# An antibody Fv at the surface of SecB

The starting design is an antibody Fv that lies across two helical stretches and the neighbouring strands of the protein-export protein SecB from Hyphomonas neptunium. The VH loops cover one helix and the strands, while CDR-H3 and VL meet the helix near the target's C-terminus.

Target sequence: MTDTSAAGNPTPGQQPANPPSLRVLGQYVKDLSFENPGHPPVQTQPNIDLGIDVGASPHADGNGLFEVSLKLSAKASAGDTVLFISELDYAGLFQLQNVPEGQVEAMLLIECPRLLFPFARRIIAEITREGGFPPLLIDPVDFVALYQSQYRRAAERAQNGNGGAS

Starting design: VH: QVQLQQSGPRLVRPSQTLSLTCAISGDSVTHIFVSWSWIRQSPSRGLEWLGRTRFQYGWSNDYAVSVKSRITVNPDTSRNQFTLQLNSVTPEDTALYYCARLYLSLGTFFIWGQGTLVTVSS VL: QSALTQPASVSGSPGQSITISCTGTSSNIGGFNYVSWYQQHPDKAPKVLLYEDSERPSGVSSRFSGSKSGNTASLTISGLQAEDQADYHCSSATSDGKYVFGGGTKLTVL

Co-folded model of the target and the binder:
């Protein structure tokens, strides 16, 4: 019995026999905090300090399972007065199949947080609204740039003798 | 800071097992973006990759064909280290042995241990 | 026999440029596998000069450059300095996921 691939001839669109794949098995809040230490000024335009960190760890069973954590922090202030602090650890459980070993890092540190971000962004907007502030809508994140600046450069710095990756 | 510290005997008799240890500080042996290798160097053969262990899709080992029948590389998560065992050594196994970390996405050995000169003789 | 072929030695005078070749096969360099270059001073572990054929790590001088064509990679050192006197090694992955090195090149600065 012959496989009936497109037109019986190779085509530019023919898939590899074992294509790489990524499945989202679940996503969840690991930690969420919001602190409102006082009454916000009515007429003050706040300064927002945003932090972002992405991490990945293996699941205990292996089998191409990884937990990816997207950590967001936001601190709003007016001068020296803190208006609110919010922190979110939003995570997903992902299964990778047929991803070449040198490409797994980019999948976990670029593609996975890209998939998680819209949900994390919405959670931060909702919690700031519930805190009595205008909802904080975090701008889109360039996860490629984050990956290149924070993770690839760390590998290079590690060889400088007395200086390891931090 | 990531550092690799080697230990083990410097003299091994023919037919015995060569055992070396590479202790890792500043990183984890289960780091999913790297692999942990043993590489040796001699004047006649230059640098020679022997094998590695890796934890990206779970534990996986691979070895050079030239030593595949005699070599084992073992991770030890409790001590955060990995070991080389090379069975049935001969004087041709005399070399300077290094452990090294390869960064999988870059395909390069950025971190090396200090090296251990092992002599195989009676 | 090393899987990758390098000249055993090369020499140059201060200020000159030299090139070290590294030739493999379709199962390694010619198989679209990345080439790395290492510098090794006496009694020291190798240090990466180039990775991904031509990328310089932070802290490596722009005097070091790399190229690759077919089965052959090249390391070029411009503006030779006395401290460049060392052994130079190339490496590549193989198509079956192993790693191979060249035999090494001893650079003498005259």
């Amino acid at each position: 019995m012959t496989d009936t691939s497109a037109a019986g001839n190779p085509t530019p669109g023919q898939q590899p026999a074992n294509p790489p794949s990524l499945r989202v098995l679940g996503q969840y809040v690991k930690d969420l905090s919001f602190e409102n230490p006082g009454h916000p000024p009515v007429q003050t335009q706040p300064n927002i300090d945003l932090g972002i960190d992405v991490g990945a760890s293996p699941h205990a069973d292996g089998n191409g399972l990884f937990e990816v954590s997207l950590k967001l922090s936001a601190k709003a202030s007016a001068g020296d007065t803190v208006l609110f602090i919010s922190e979110l650890d939003y995570a997903g459980l992902f299964q990778l199949q047929n991803v070449p070993e040198g490409q797994v890092e980019a999948m976990l540190l670029i593609e996975c947080p890209r998939l998680l971000f819209p949900f994390a962004r919405r959670i931060i907007a909702e919690i700031t609204r519930e805190g009595g502030f205008p909802p904080l809508l975090i701008d889109p994140v360039d996860f490629v740039a984050l990956y290149q600046s924070q993770y690839r450069r760390a590998a290079e710095r590690a060889q400088n003798g007395n200086g390891g990756a931090s | 800071q990531v550092q690799l510290q080697q230990s083990g005997p410097r003299l091994v008799r023919p037919s015995q097992t060569l055992s070396l240890t590479c202790a890792i500080s500043g990183d984890s042996v289960t780091h999913i973006f790297v692999s942990w290798s043993w590489i040796r160097q001699s004047p006649s053969r230059g640098l020679e990759w022997l094998g590695r262990t890796r934890f990206q899709y779970g534990w996986s080992n691979d070895y050079a064909v030239s030593v595949k029948s005699r070599i084992t590389v073992n991770p030890d998560t409790s001590r955060n280290q990995f070991t080389l065992q090379l069975n049935s050594v001969t004087p041709e196994d005399t070399a300077l042995y290094y452990c090294a970390r390869l960064y999988l996405s870059l395909g390069t050995f950025f971190i090396w241990g200090q090296g251990t000169l092992v002599t195989v003789s009676s | 026999q090393s899987a990758l072929t390098q000249p055993a030695s090369v020499s140059g005078s201060p200020g000159q440029s030299i090139t070290i070749s590294c030739t493999g096969t379709s199962s390694n360099i010619g198989g679209f596998n990345y080439v790395s270059w290492y510098q090794q001073h006496p009694d020291k572990a190798p240090k990466v000069l180039l990775y991904e054929d031509s990328e310089r790590p932070s802290g490596v001088s722009s005097r070091f450059s790399g190229s690759k064509s077919g089965n052959t990679a090249s390391l070029t050192i411009s503006g030779l300095q006395a401290e460049d006197q060392a052994d130079y090694h190339c490496s590549s992955a193989t198509s079956d996921g192993k790693y191979v090195f060249g035999g090494g090149t001893k650079l003498t600065v005259l």

Every structure described here, and every gain, loss or tie, is a computational estimate rather than a measurement. Numbering is sequential along each chain; binder residues are marked VH or VL, and the others belong to SecB. Each trial is compared with the template, the best design up to that point.

## CDR-H1 and CDR-H3 against the helices

Problem 1. VH F33, in CDR-H1, nestles among target V104, E105, L108 and L109. Does VH F33->Y give better predicted affinity than the template has?

Solution. No, far poorer predicted affinity. The variant cannot be placed reliably on SecB. The added hydroxyl may be costly to bury in this largely nonpolar patch.

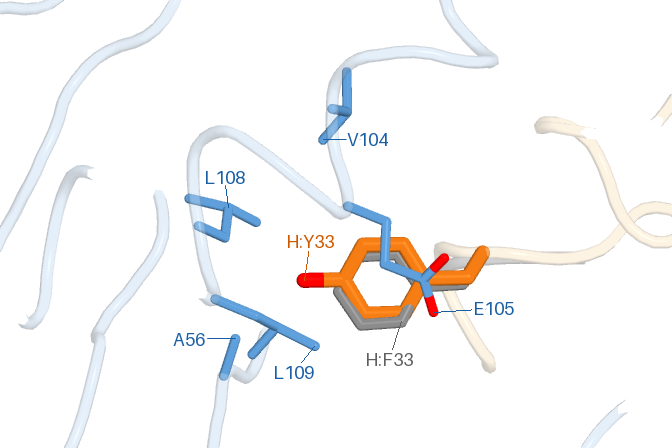
VH F33->Y overlaid on the template's pose, with the old side chain gray, the new one orange, and target V104, E105, L108 and L109 blue. Only one of the repeated predictions is pictured each time, with dashes for its possible hydrogen bonds; the discussion ignores those that don't recur across predictions.

Problem 2. VH Y103, in CDR-H3, hydrogen-bonds to target E105 and rests against it and A155. Describe the change in predicted affinity from VH Y103->D.

Solution. Predicted affinity falls steeply, and no dependable pose emerges. Aspartate probably repels E105, besides giving up the ring's packing.

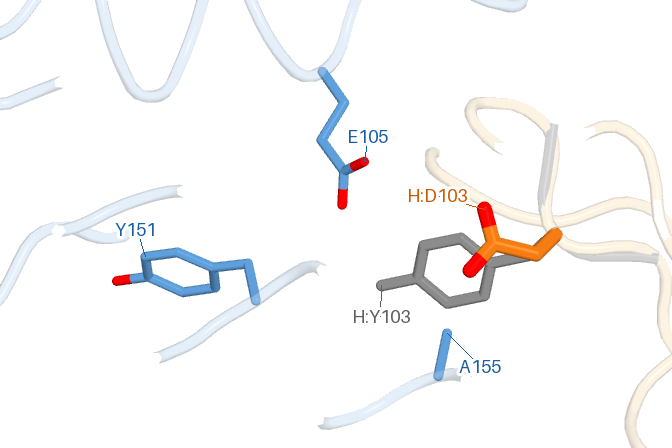
VH Y103->D overlaid on the template's pose, near target E105, Y151 and A155.

Problem 3. VH L106, in CDR-H3, only grazes target R152 and A155. How does VH L106->N look for binding?

Solution. Very poor; modelled binding deteriorates sharply and the pose becomes uncertain. Such light contacts do not explain so large a loss.

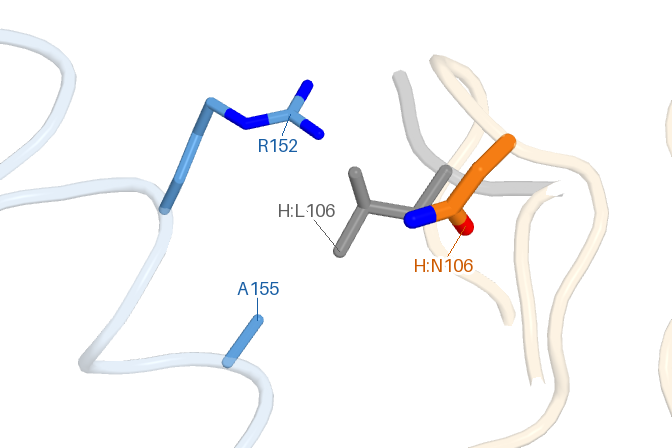
VH L106->N overlaid on the template's pose, beside target R152 and A155.

Problem 4. Would VH F33->H, replacing the phenyl ring among target V104, E105, L108 and L109, be a step backward?

Solution. Yes, predicted binding worsens greatly, with no trustworthy placement. Histidine is aromatic but smaller and more polar, which likely suits the leucines poorly.

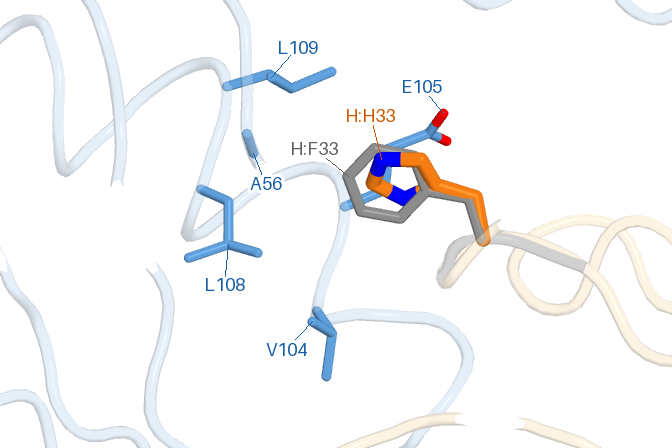
VH F33->H overlaid on the template's pose, among target V104, E105, L108 and L109.

Problem 5. VH Y103->K replaces the tyrosine that contacts target E105 and A155. Is affinity expected to exceed the template's?

Solution. No, it is expected to be much poorer. The pose is unresolved, but a positive charge near E105 is apparently not enough. The starting design remains the template.

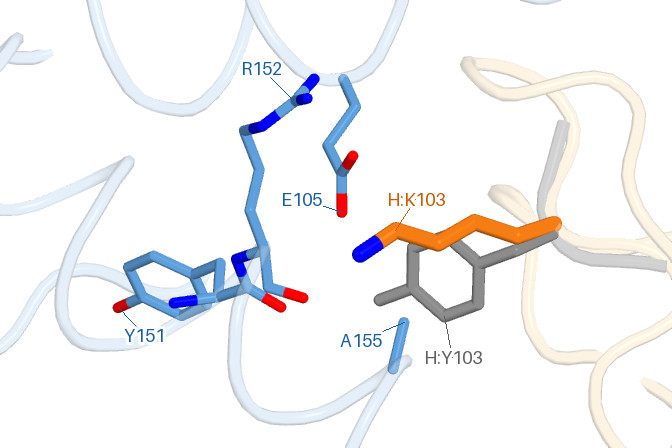
VH Y103->K overlaid on the template's pose, near target E105, Y151, R152 and A155.

## Around target E101 and V104

Problem 6. VL G97, in CDR-L3, has no consistent contact with SecB. Describe how predicted affinity responds to VL G97->N.

Solution. Predicted affinity rises, and this variant becomes the template. The asparagine just brushes target E101, the Fv shifts, and framework residue VL K47 loses contact with Q159. The benefit may come from the repositioning, since the new contact alone explains little.

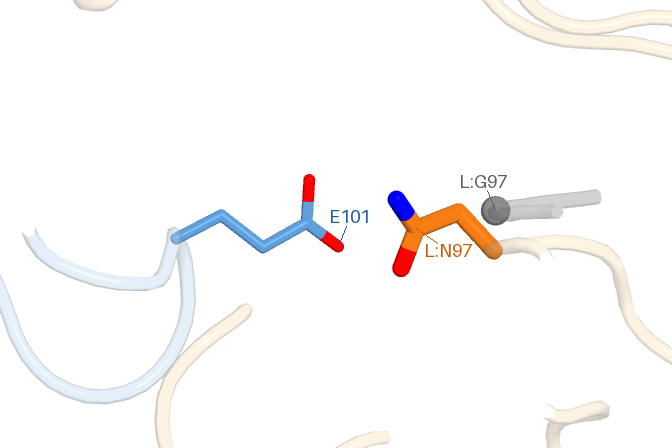
VL G97->N with target E101.

Problem 7. VH Q56, in CDR-H2, hydrogen-bonds to the backbone of target E101 and lies against E101 and V104. How does VH Q56->R look for binding?

Solution. Poor; computed binding deteriorates badly. In a shifted pose, arginine touches F66 and V104 but lacks the backbone bond. VH Y57 gains contact with F66 and VH S105 bonds to Y147, yet VH I32 parts from A56, VH F33 from V104, and VH F55 from P58. The longer side chain seems to disturb a fit that the new contacts cannot replace.

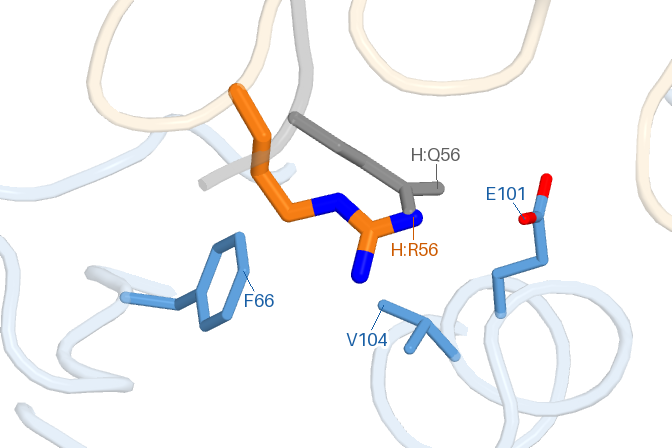
VH Q56->R with target F66, E101 and V104, the template overlaid on the variant's pose.

Problem 8. VH F33->N puts an amide in place of the ring beside target V104, E105, L108 and L109. Would that be a step backward?

Solution. Yes, predicted binding is far weaker, and the Fv finds no convincing position. A small polar side chain presumably leaves the hydrophobic patch poorly covered.

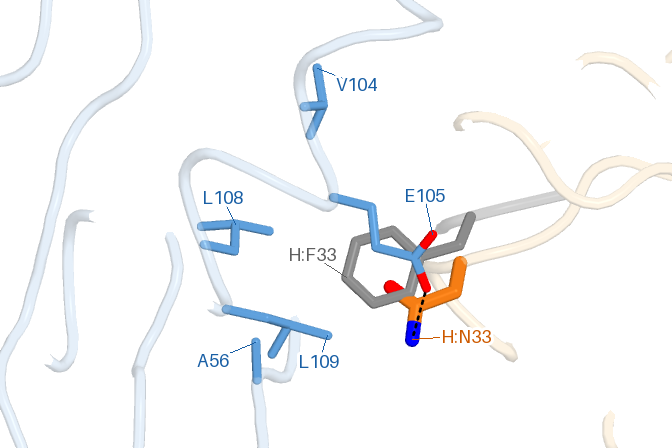
VH F33->N among target V104, E105, L108 and L109.

Problem 9. With VL N97 now present, does VH F33->Y, at that same patch, give better predicted affinity than the template has?

Solution. No, predicted affinity is again far poorer, and the pose is again uncertain. Tyrosine, histidine and asparagine all add polarity, suggesting that this site prefers a wholly nonpolar side chain.

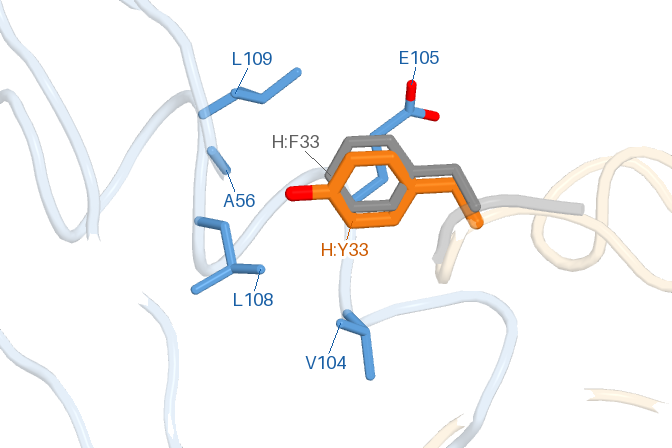
VH F33->Y overlaid on the current template's pose, among target V104, E105, L108 and L109.

## Along CDR-H3

Problem 10. VH Y103->R replaces the tyrosine that hydrogen-bonds to target E105 and touches A155. Describe the change in predicted affinity.

Solution. Predicted affinity rises, and the mutation joins VL G97->N in the template. Arginine forms a salt bridge with E105 and keeps the A155 contact. Its flat, hydrogen-donating guanidinium may combine tyrosine-like packing with favorable charge, as neither lysine nor aspartate can. Those two are tested without VL N97, however, so the comparison is imperfect.

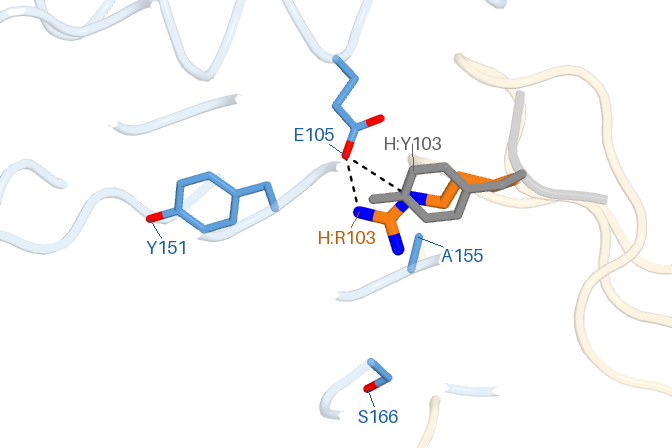
VH Y103->R near target E105, Y151 and A155.

Problem 11. VH L104 leans on target E101. How does VH L104->Y look for binding?

Solution. Poor; modelled binding deteriorates. Tyrosine still meets E101, while VH S105 gains a backbone hydrogen bond with R152 and VL K47 regains Q159. These contacts do not account for the decline, and leucine stays.

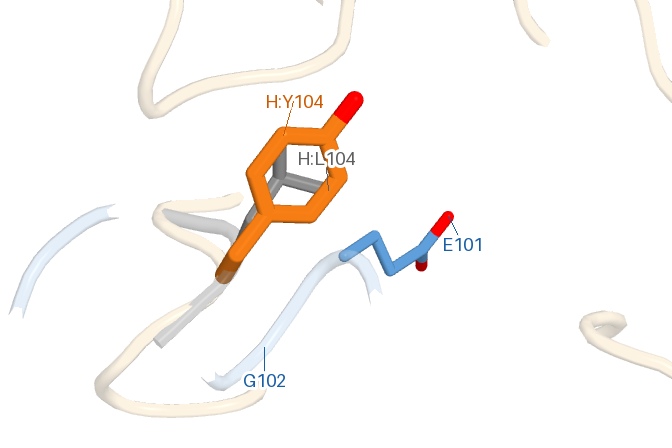
VH L104->Y beside target E101 and G102.

Problem 12. VH F110 lies across target A155, E156 and Q159 on the C-terminal helix. Would VH F110->L be a step backward?

Solution. No, in predicted binding it is more like standing still, so the template is unchanged. Leucine retains only the Q159 contact, suggesting that the ring's wider reach contributes little.

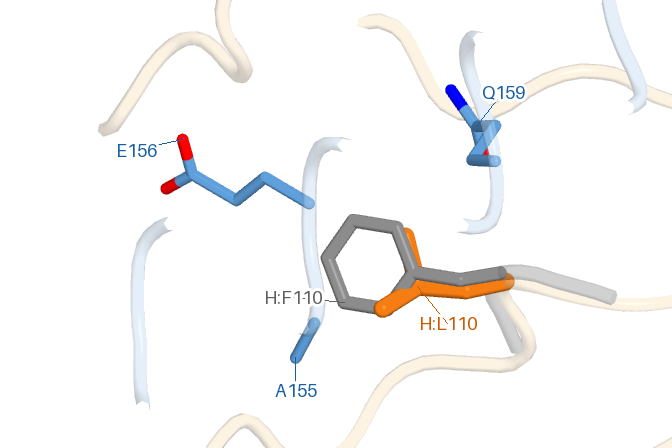
VH F110->L against target A155, E156 and Q159.

## CDR-H1 at the strands, CDR-H2 at the helix

Problem 13. VH I32, in CDR-H1, sits on target strand residues A56, S57, P58 and F66. Does VH I32->F give better computed affinity than the template has?

Solution. No, computed affinity is much poorer. Phenylalanine keeps those neighbours and also reaches L108, so lost contacts are not the explanation. The larger ring may crowd the site.

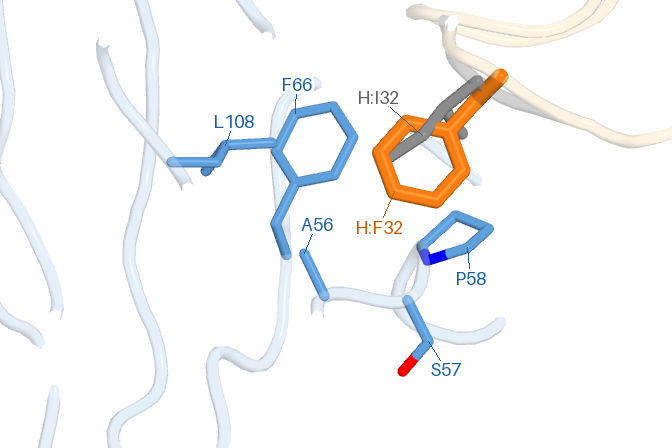
VH I32->F with target A56, S57, P58, F66 and L108.

Problem 14. VH R54, in CDR-H2, forms a salt bridge with target E101. Describe the effect of VH R54->K on predicted affinity.

Solution. Predicted affinity rises, and the mutation is kept. Lysine preserves the salt bridge and also settles against E101, perhaps because its slimmer tip fits more easily.

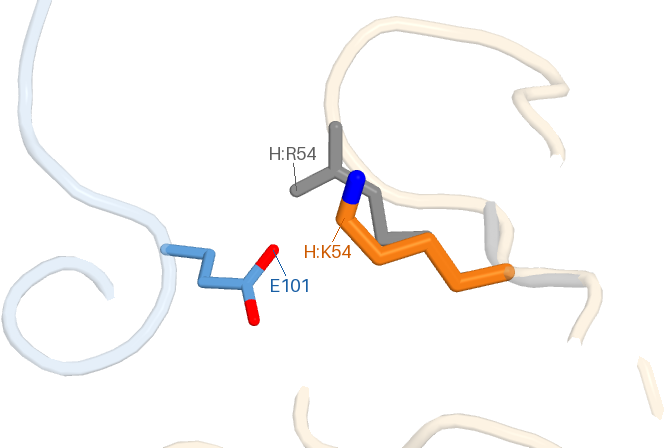
VH R54->K beside target E101.

## The interface as a whole

The best design combines VL G97->N with VH Y103->R/R54->K. It is predicted to bind far better than the start, with a confidently modelled interface.

Final design: VH: QVQLQQSGPRLVRPSQTLSLTCAISGDSVTHIFVSWSWIRQSPSRGLEWLGRTKFQYGWSNDYAVSVKSRITVNPDTSRNQFTLQLNSVTPEDTALYYCARLRLSLGTFFIWGQGTLVTVSS VL: QSALTQPASVSGSPGQSITISCTGTSSNIGGFNYVSWYQQHPDKAPKVLLYEDSERPSGVSSRFSGSKSGNTASLTISGLQAEDQADYHCSSATSDNKYVFGGGTKLTVL

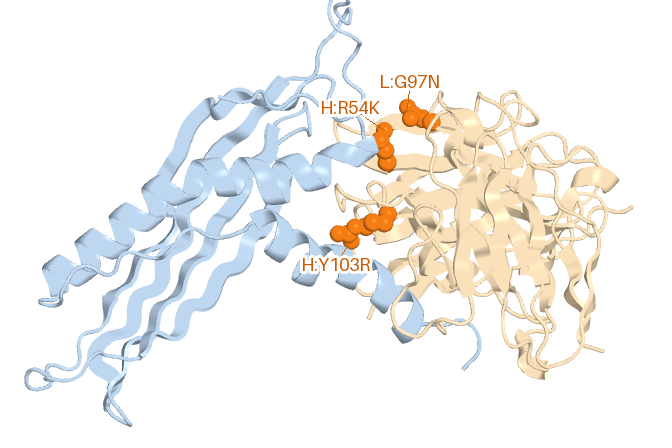
The final complex, with SecB pale blue, the Fv pale orange, and side chains that differ from the start as orange spheres.

The predictions favor nonpolar packing flanked by well-fitted positive charges. Phenylalanine at VH 33 covers the patch around target L108, and isoleucine at VH 32 suits the strands. Lysine at VH 54 pairs with E101, as does VH R52, while arginine at VH 103 pairs with E105. Glutamine at VH 56 holds the E101 backbone. Leucines at VH 104 and VH 106 and asparagine at VL 97 are preferred for less clear reasons, and VH 110 accepts phenylalanine or leucine. VL contacts with R152, E156 and Q159 extend the interface, though no trial mutates those binder positions.

The predictions disfavor polarity at VH 33, aspartate or lysine at VH 103, asparagine at VH 106, and the bulkier replacements tried at VH 32, VH 56 and VH 104, even when they bring new contacts.